Q: The target is the bacterial colanic acid biosynthesis acetyltransferase WcaF.

Target sequence: MNEIDLSKYVNPFGAKHQAIRFIWSIVWALFASWLPRSLGSKWKRFLLRIFGAKIDATAVIYSSARIYYPANLIMEHYSCLASEVNCYNVALVKIGANSTISQGAYLCTASHDINNPLHPLVTAPIVIEDQAWVASGAFVGMGVTIRQGAVVGACAAVFRDVEPWTVVGGNPAKFIKRRVIQDA

Starting minibinder: MSPEVARIIAQHAQERQQRRRNVREMARIYFPLIKRQLKRVLEKIKRGASQEEIARELARLIALFRAFTLYVAVQMEIDEDEDEEIERLIRAQ

Structure prediction before any mutation:
């Protein structure tokens, strides 16, 4: 008979990783998170780059966004992490050009193996391709690719790849319609 | 590239150099204040001062760090505004 027994849970992170995480949390709290909205974009990109992030000069990170581990973050041209976004990037998160992660969205690169009685951590990267929109409050699960031009509707929960130029919504997220960009 | 656009780019470069000098001067003012305030916090901890007294001195230290950070962040924001203007001017060529 297999039973759940969390008393034997083992933290998968070594002391160095935990120390870097702790230092990063203090650095962001002391030097960035209190700045108004998107103020100090160049300063915030500088801080993230010191901790290993690859961030294009045009990318925008709101001060209230939370980035778990900067070395696992790539942000391309004109990408945006908006207010209160939780970028839980235990594994790599890549945000493609002209893509926006809207207020309160959650990019979650980690889970636990629910079929293993020790509930060990599992992780997989998230990729947001170019021209994508992850709307307010949406959840994106580990290992998901949001393809070029796709839209994840507000408060949607996505556990599978989203096809290019489609709109998905709901929990679990399902196809709603194709995305059509109007002429400028 | 037009001579007028080239002059604007050169003017921004000169202004950016001045902002870097201003940041260095501001650092010369703030770092001694931060160092002195840090020593004050550490001395009060060593002396066994009250938790409330230590928290007040720590808040002053945090305020110094944040004031300097805000100054630098604003100077870097001006850099970004210049970069955007230059990009627009070059695209218009």
């Amino acid at each position: 008979m297999n039973e759940i027994d969390l008393s034997k849970y083992v933290n998968p992170f070594g002391a160095k990783h935990q120390a870097i995480r702790f230092i990063w949390s203090i650095v962001w709290a002391l030097f960035a998170s209190w700045l108004p909205r998107s103020l100090g974009s160049k300063w915030k990109r500088f801080l993230l780059r010191i901790f290993g992030a690859k961030i294009d000069a045009t990318a925008v990170i709101y001060s209230s966004a939370r980035i778990y581990y900067p070395a696992n973050l790539i942000m391309e041209h004109y990408s945006c992490l908006a207010s209160e976004v939780n970028c839980y990037n235990v594994a790599l998160v890549k945000i493609g050009a002209n893509s926006t992660i809207s207020q309160g969205a959650y990019l979650c690169t980690a889970s636990h193996d629910i079929n293993n009685p020790l509930h060990p951590l599992v992780t997989a990267p998230i990729v947001i391709e170019d021209q994508a929109w992850v709307a307010s409050g949406a959840f994106v699960g580990m290992g998901v690719t949001i393809r070029q031009g796709a839209v994840v509707g507000a408060c949607a929960a996505v556990f599978r790849d989203v096809e290019p130029w489609t709109v998905v919504g709901g929990n679990p997220a399902k196809f709603i319609k194709r995305r059509v960009i109007q002429d400028a | 590239m037009s001579p007028e656009v080239a002059r604007i780019i050169a003017q921004h470069a000169q202004e950016r150099q001045q902002r870097r000098r201003n940041v260095r001067e501001m650092a010369r003012i703030y770092f001694p204040l931060i160092k002195r305030q840090l020593k004050r916090v550490l001395e009060k901890i060593k002396r066994g001062a009250s938790q409330e007294e230590i928290a007040r001195e720590l808040a002053r230290l945090i305020a110094l760090f944040r004031a300097f950070t805000l100054y630098v962040a604003v100077q870097m924001e001006i850099d970004e505004d210049e970069d955007e203007e230059i990009e627009r001017l070059i695209r218009a060529q």

A: All structures and outcomes here are predictions from a structural model, plausible but unverified by measurement.

Q: What does L70→Y do in the binder's second helix?

A: It is predicted to be tolerated, with no real gain. The leucine rests against the target's W34, and the larger tyrosine keeps that contact while reaching target P36 and L39. Covering more of this hydrophobic loop brings no evident benefit, so the starting design remains the incumbent, the best so far.

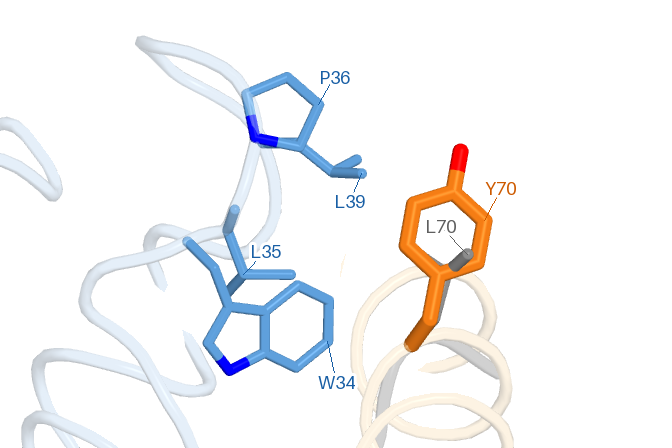
Binder mutation L70→Y beside target W34, L35, P36 and L39, with the old side chain in gray, the new one in orange and target residues in blue. Throughout, dashed lines are the polar contacts of just the one model drawn; a bond that most other predictions lack is treated as absent in the text.

Q: What about A73→W, one turn further along?

A: This mutant underperforms badly in silico. The alanine's methyl group lies against target W43, whereas with tryptophan the model cannot place the binder reliably. There is no trustworthy new contact to examine, but a large ring probably does not fit where the helix runs so close to the target.

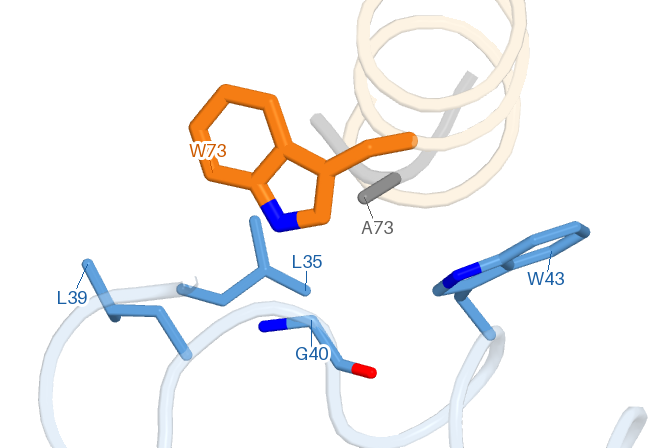
Binder mutation A73→W with target L35, L39, G40 and W43.

Q: And E77→D, which shortens an acidic side chain on the same helix?

A: The modelled interaction gets much stronger. Glutamate touches target L39 and hydrogen-bonds to the backbone of target G40 and S41. Aspartate keeps those bonds and nestles against G40 instead of L39. Backbone NH groups near the start of a helix are good partners for a carboxylate, and the shorter side chain may hold it there with less flexibility to lose. The mutation is carried forward into a new incumbent.

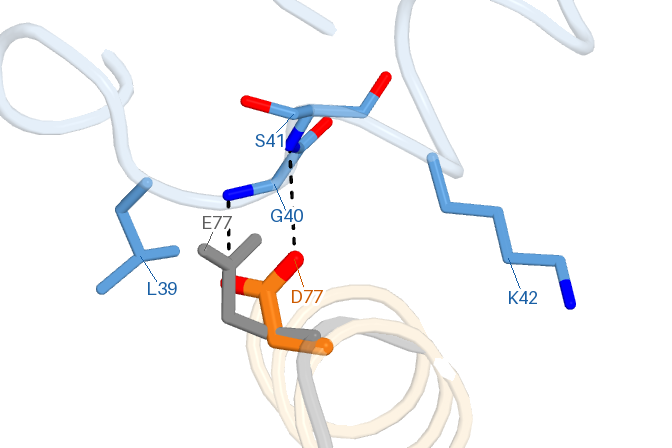
Binder mutation E77→D with target L39, G40, S41 and K42.

Q: How does I8→T, in the binder's first helix, compare with that?

A: It performs about equally in silico. Neither isoleucine nor the more polar threonine makes a lasting contact with the target. Binder E80 picks up a contact with target K42, far from the mutation, but the incumbent stays.

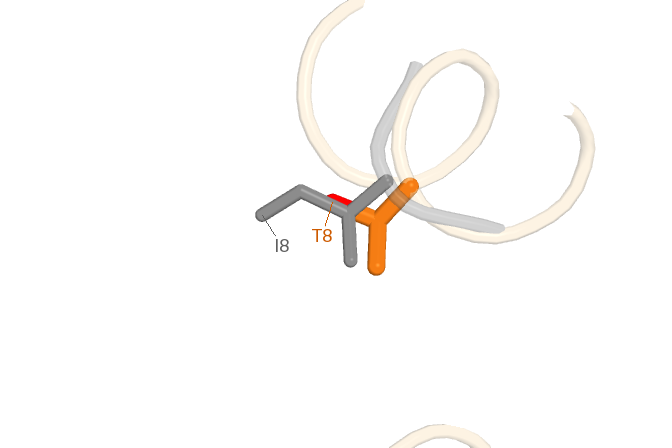
Binder mutation I8→T, with no target residue near enough to be drawn.

Q: What happens with E80→V, further down the second helix?

A: Predicted binding is essentially unchanged. The glutamate's salt bridge to target R45 gives way to valine leaning on target K42. Binder D79 gains a salt bridge to that lysine, while binder R16 and R20 bring their own positive charges near it. These gains and costs may cancel, and the mutation is not kept.

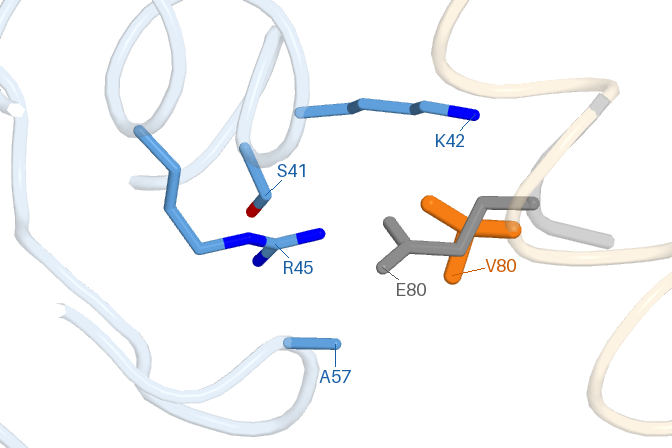
Binder mutation E80→V with target S41, K42, R45 and A57.

Q: What does the model make of M76→Q?

A: It is predicted to be severely damaging. The binder's methionine lies against target K42 and W43, where a flexible, nonpolar chain suits both the lysine's hydrocarbon stem and the tryptophan's ring. Glutamine is similar in length but ends in a polar amide, and it yields no dependable binding pose. This suggests that the spot needs hydrophobic character.

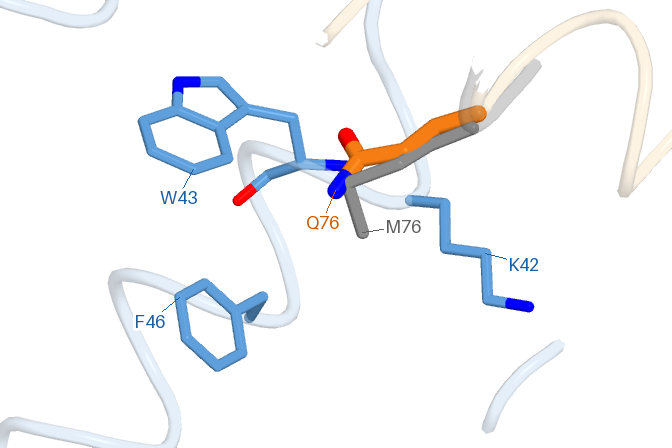
Binder mutation M76→Q, laid onto the earlier design's pose, with target K42, W43 and F46.

Q: And A73→L?

A: The mutant is predicted to bind far worse. In place of alanine's close contact with target W43, leucine leaves the binder's placement uncertain, as tryptophan does. Both replacements are hydrophobic, so size is the likely problem.

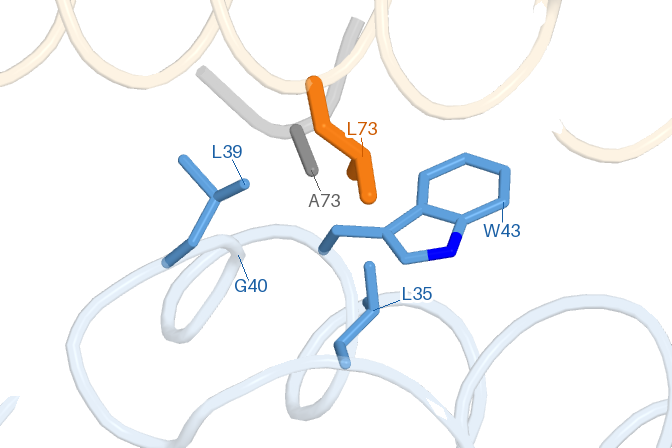
Binder mutation A73→L with target L35, L39, G40 and W43.

Q: How does E80→H fare?

A: It underperforms the incumbent by a wide margin in silico. Glutamate pairs with the positive charge of target R45, while histidine only grazes that arginine. The lost salt bridge cannot be the whole explanation, since valine gives it up too. Perhaps the rigid ring fits poorly and offers nothing in return.

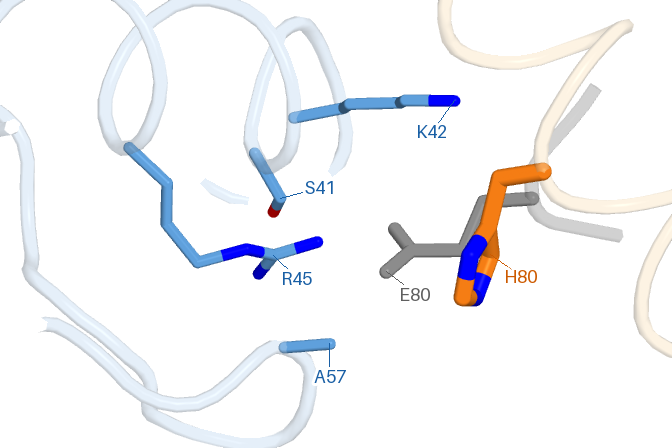
Binder mutation E80→H with target S41, K42, R45 and A57.

Q: What about R47→N, in the binder's first helix?

A: The modelled interaction holds steady. Neither the arginine nor the asparagine consistently touches the target, so removing this positive charge seems to matter little. The incumbent is unchanged.

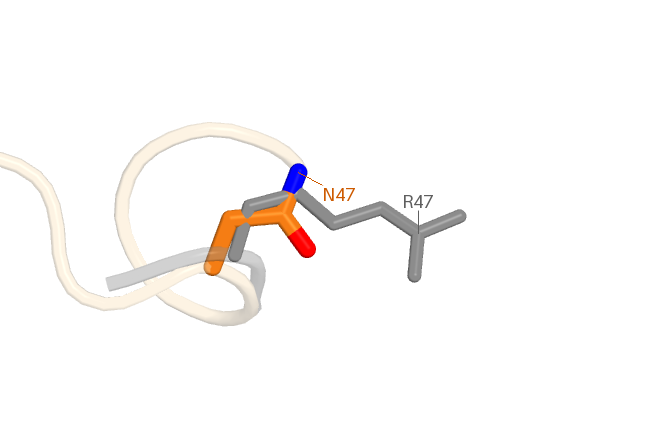
Binder mutation R47→N, with no target residue close enough to show.

Q: What if E80→K reverses the charge at that binder position?

A: Predicted binding becomes much worse. The salt bridge to target R45 is no longer possible, and the model settles on no convincing arrangement of the complex. A lysine would put positive charge beside target R45 and K42, so repulsion is a reasonable inference.

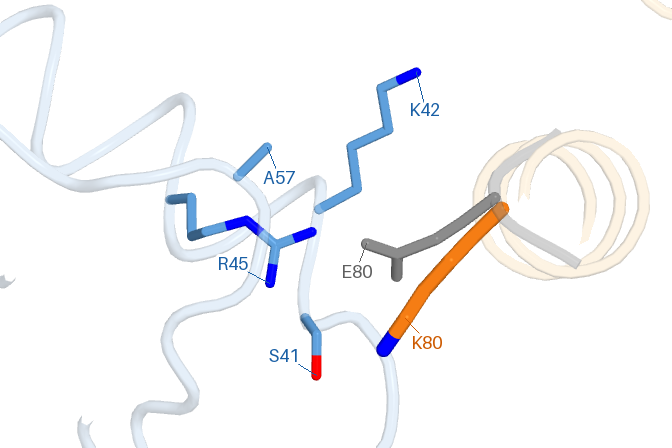
Binder mutation E80→K, laid onto the earlier design's pose, with target S41, K42, R45 and A57.

Q: And M76→A?

A: This is predicted to be highly damaging. Alanine is nonpolar but probably too short to replace methionine's contacts with target K42 and W43, and the resulting pose is unreliable. Together with the glutamine mutant, it suggests that the position needs both reach and hydrophobicity.

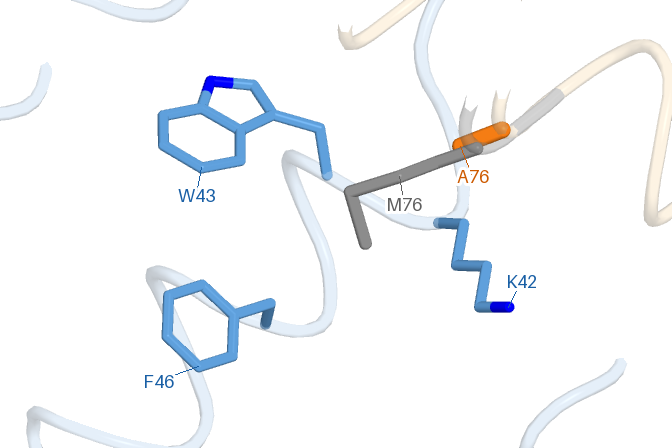
Binder mutation M76→A with target K42, W43 and F46.

Q: What does F65→M do, earlier in the second helix?

A: It clearly outperforms the incumbent in silico. The phenylalanine touches target L30 and F31, while methionine in this mutant touches only F31. The contacts alone do not explain the gain, though a flexible chain may fit this hydrophobic surface more easily than a rigid ring. The incumbent now carries F65→M/E77→D.

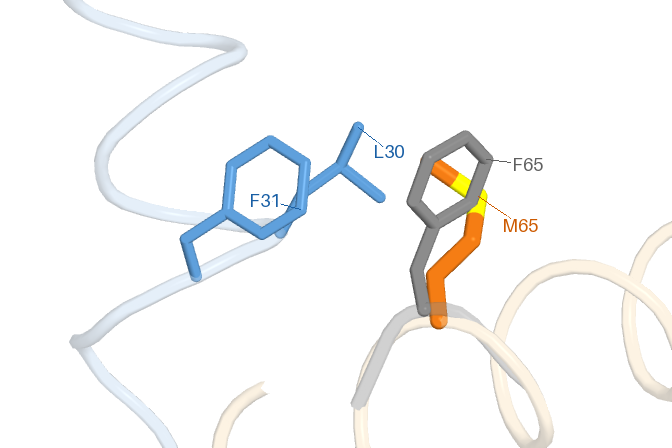
Binder mutation F65→M with target L30 and F31.

Q: On that background, what comes of D77→Q?

A: The modelled interaction gets much weaker. Aspartate hydrogen-bonds to the backbone of target G40 and S41; the longer, neutral glutamine keeps only the bond to G40 and rests against target L39. Binder A73 gains a contact with target L35, and binder D79 a salt bridge to target K42, but these do not compensate. A short carboxylate appears better matched to this backbone site.

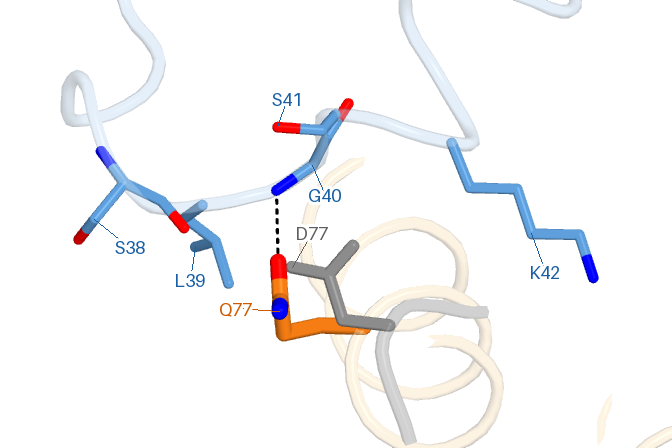
Binder mutation D77→Q with target S38, L39, G40, S41 and K42.

Q: How about E80→N?

A: It is predicted to be tolerated, at about the incumbent's level. Like glutamate, asparagine touches target K42, but it meets target R45 through a hydrogen bond instead of a salt bridge. A compact polar group seems an adequate substitute for the longer acid. The mutation is not carried forward.

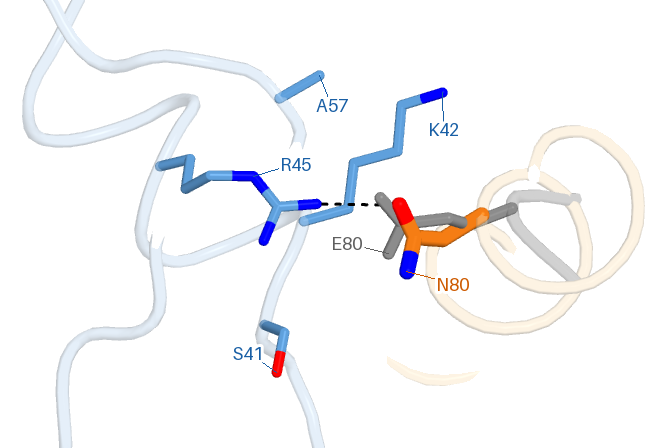
Binder mutation E80→N with target S41, K42, R45 and A57.

Q: What does L70→Y do now that the binder has M65 and D77?

A: Again there is no appreciable change in silico. Tyrosine preserves leucine's contact with target W34 and extends to target L39, which binder V74 now touches too. On both backgrounds the extra contact brings no advantage, so leucine stays.

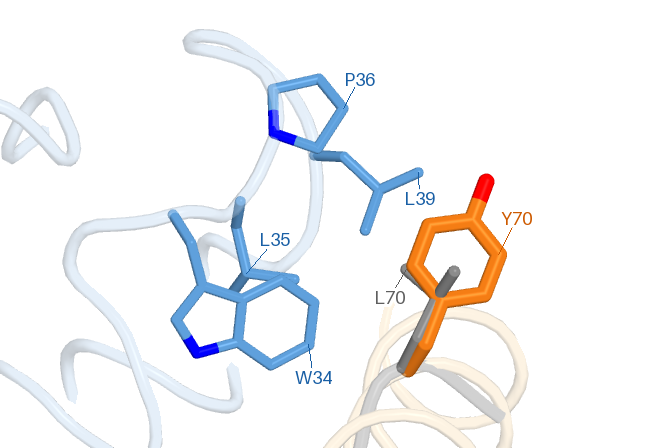
Binder mutation L70→Y with target W34, L35, P36 and L39.

Q: And D77→F?

A: The mutant is predicted to bind much worse. Phenylalanine lies against target L39, but its ring cannot make aspartate's hydrogen bonds to the backbone of target G40 and S41. Around target K42, binder D79 gains a salt bridge, binder E80 bonds to the backbone, and binder R20 brings a like charge close. Hydrophobic contact is apparently a poor exchange for the aspartate's bonds.

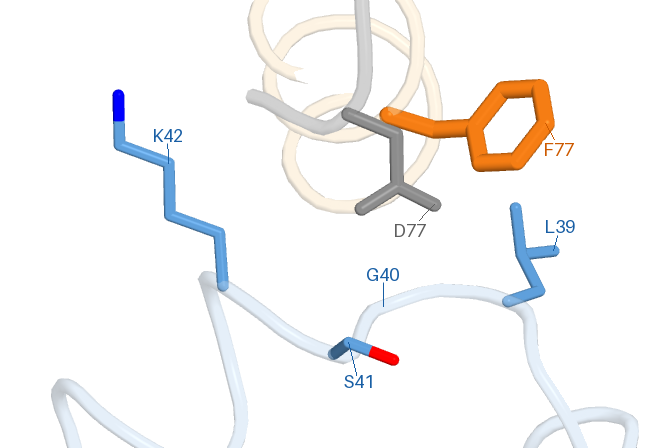
Binder mutation D77→F with target L39, G40, S41 and K42.

Q: What is the effect of E80→D?

A: It is predicted to be advantageous, by a clear margin. Aspartate keeps the salt bridge to target R45 but gives up glutamate's contact with target K42. Binder D79 now rests against that lysine and forms a salt bridge with it, although the positive binder R20 also comes near. The shorter acid may let its neighbour pair with K42 while it still holds R45. The mutation joins the incumbent.

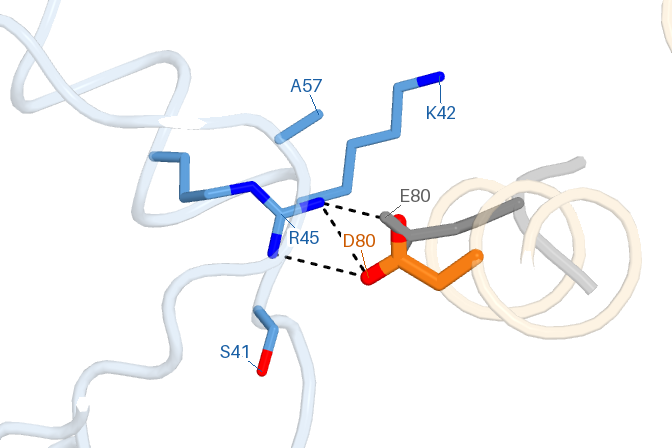
Binder mutation E80→D with target S41, K42, R45 and A57.

Q: What about T69→L, in the second helix?

A: In silico, it falls far behind the incumbent. Leucine touches the same target aromatics as threonine: F31, W34 and W43. Elsewhere, however, binder I62 loses its contact with target L30, and binder V72 its contact with target W43. The bulkier side chain may prop the helix away from the surface, so threonine is retained.

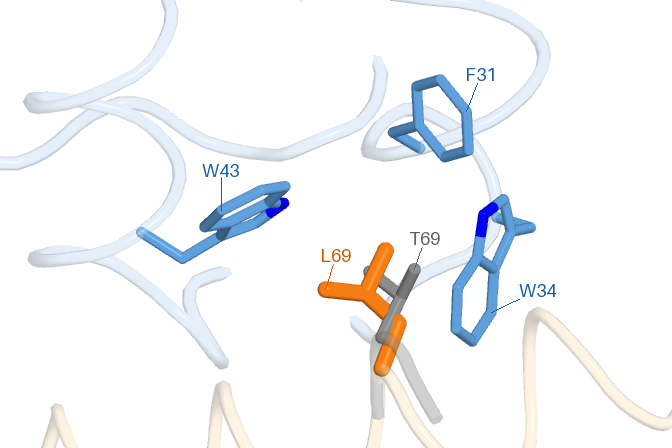
Binder mutation T69→L with target F31, W34 and W43.

Q: Which design is best overall?

A: The one carrying F65→M/E77→D/E80→D. It is predicted to bind far better than the starting design, and its interface is modelled with confidence. E77→D gives the largest single improvement.

Final sequence: MSPEVARIIAQHAQERQQRRRNVREMARIYFPLIKRQLKRVLEKIKRGASQEEIARELARLIALMRAFTLYVAVQMDIDDDEDEEIERLIRAQ

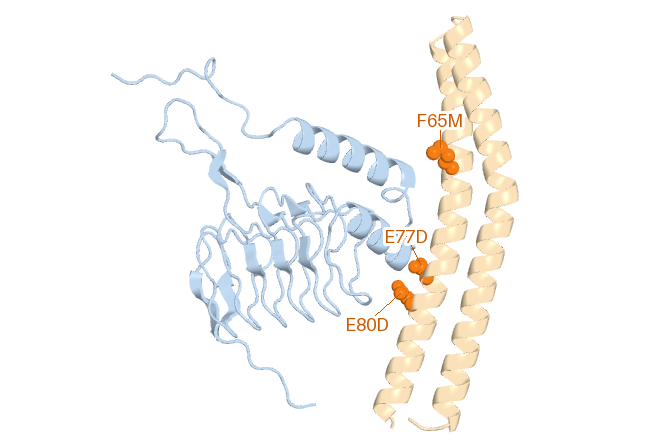
The whole final complex, with the target in pale blue, the binder in pale orange and the side chains that differ from the start as orange spheres.

Q: What does this target want from a binder?

A: The predictions favor a helix that lies close against the hydrophobic patch of target L30, F31, W34, L35 and W43. Binder I62 and M65 cover L30, and M65 also meets F31, where methionine is preferred to phenylalanine. Binder R66 hydrogen-bonds to the backbone of target A29 and L30 and, like binder L70, rests on W34, while binder V72 touches W43. At the centre, small side chains are favored at binder T69 and A73, and a long, nonpolar one at M76.

Further along, the predictions favor short acids: binder D77 for the backbone of target G40 and S41, and binder D80 for target R45. Binder D79 pairs with target K42, though it is never varied. Nor are binder R16 and R20, whose positive charges remain near that lysine.

The changes to avoid in the binder are added bulk at 69 or 73, a polar or tiny residue at 76, a neutral or aromatic replacement at 77, and histidine or lysine at 80. Tyrosine at 70 and the mutations away from the interface, at 8 and 47, offer no predicted gain.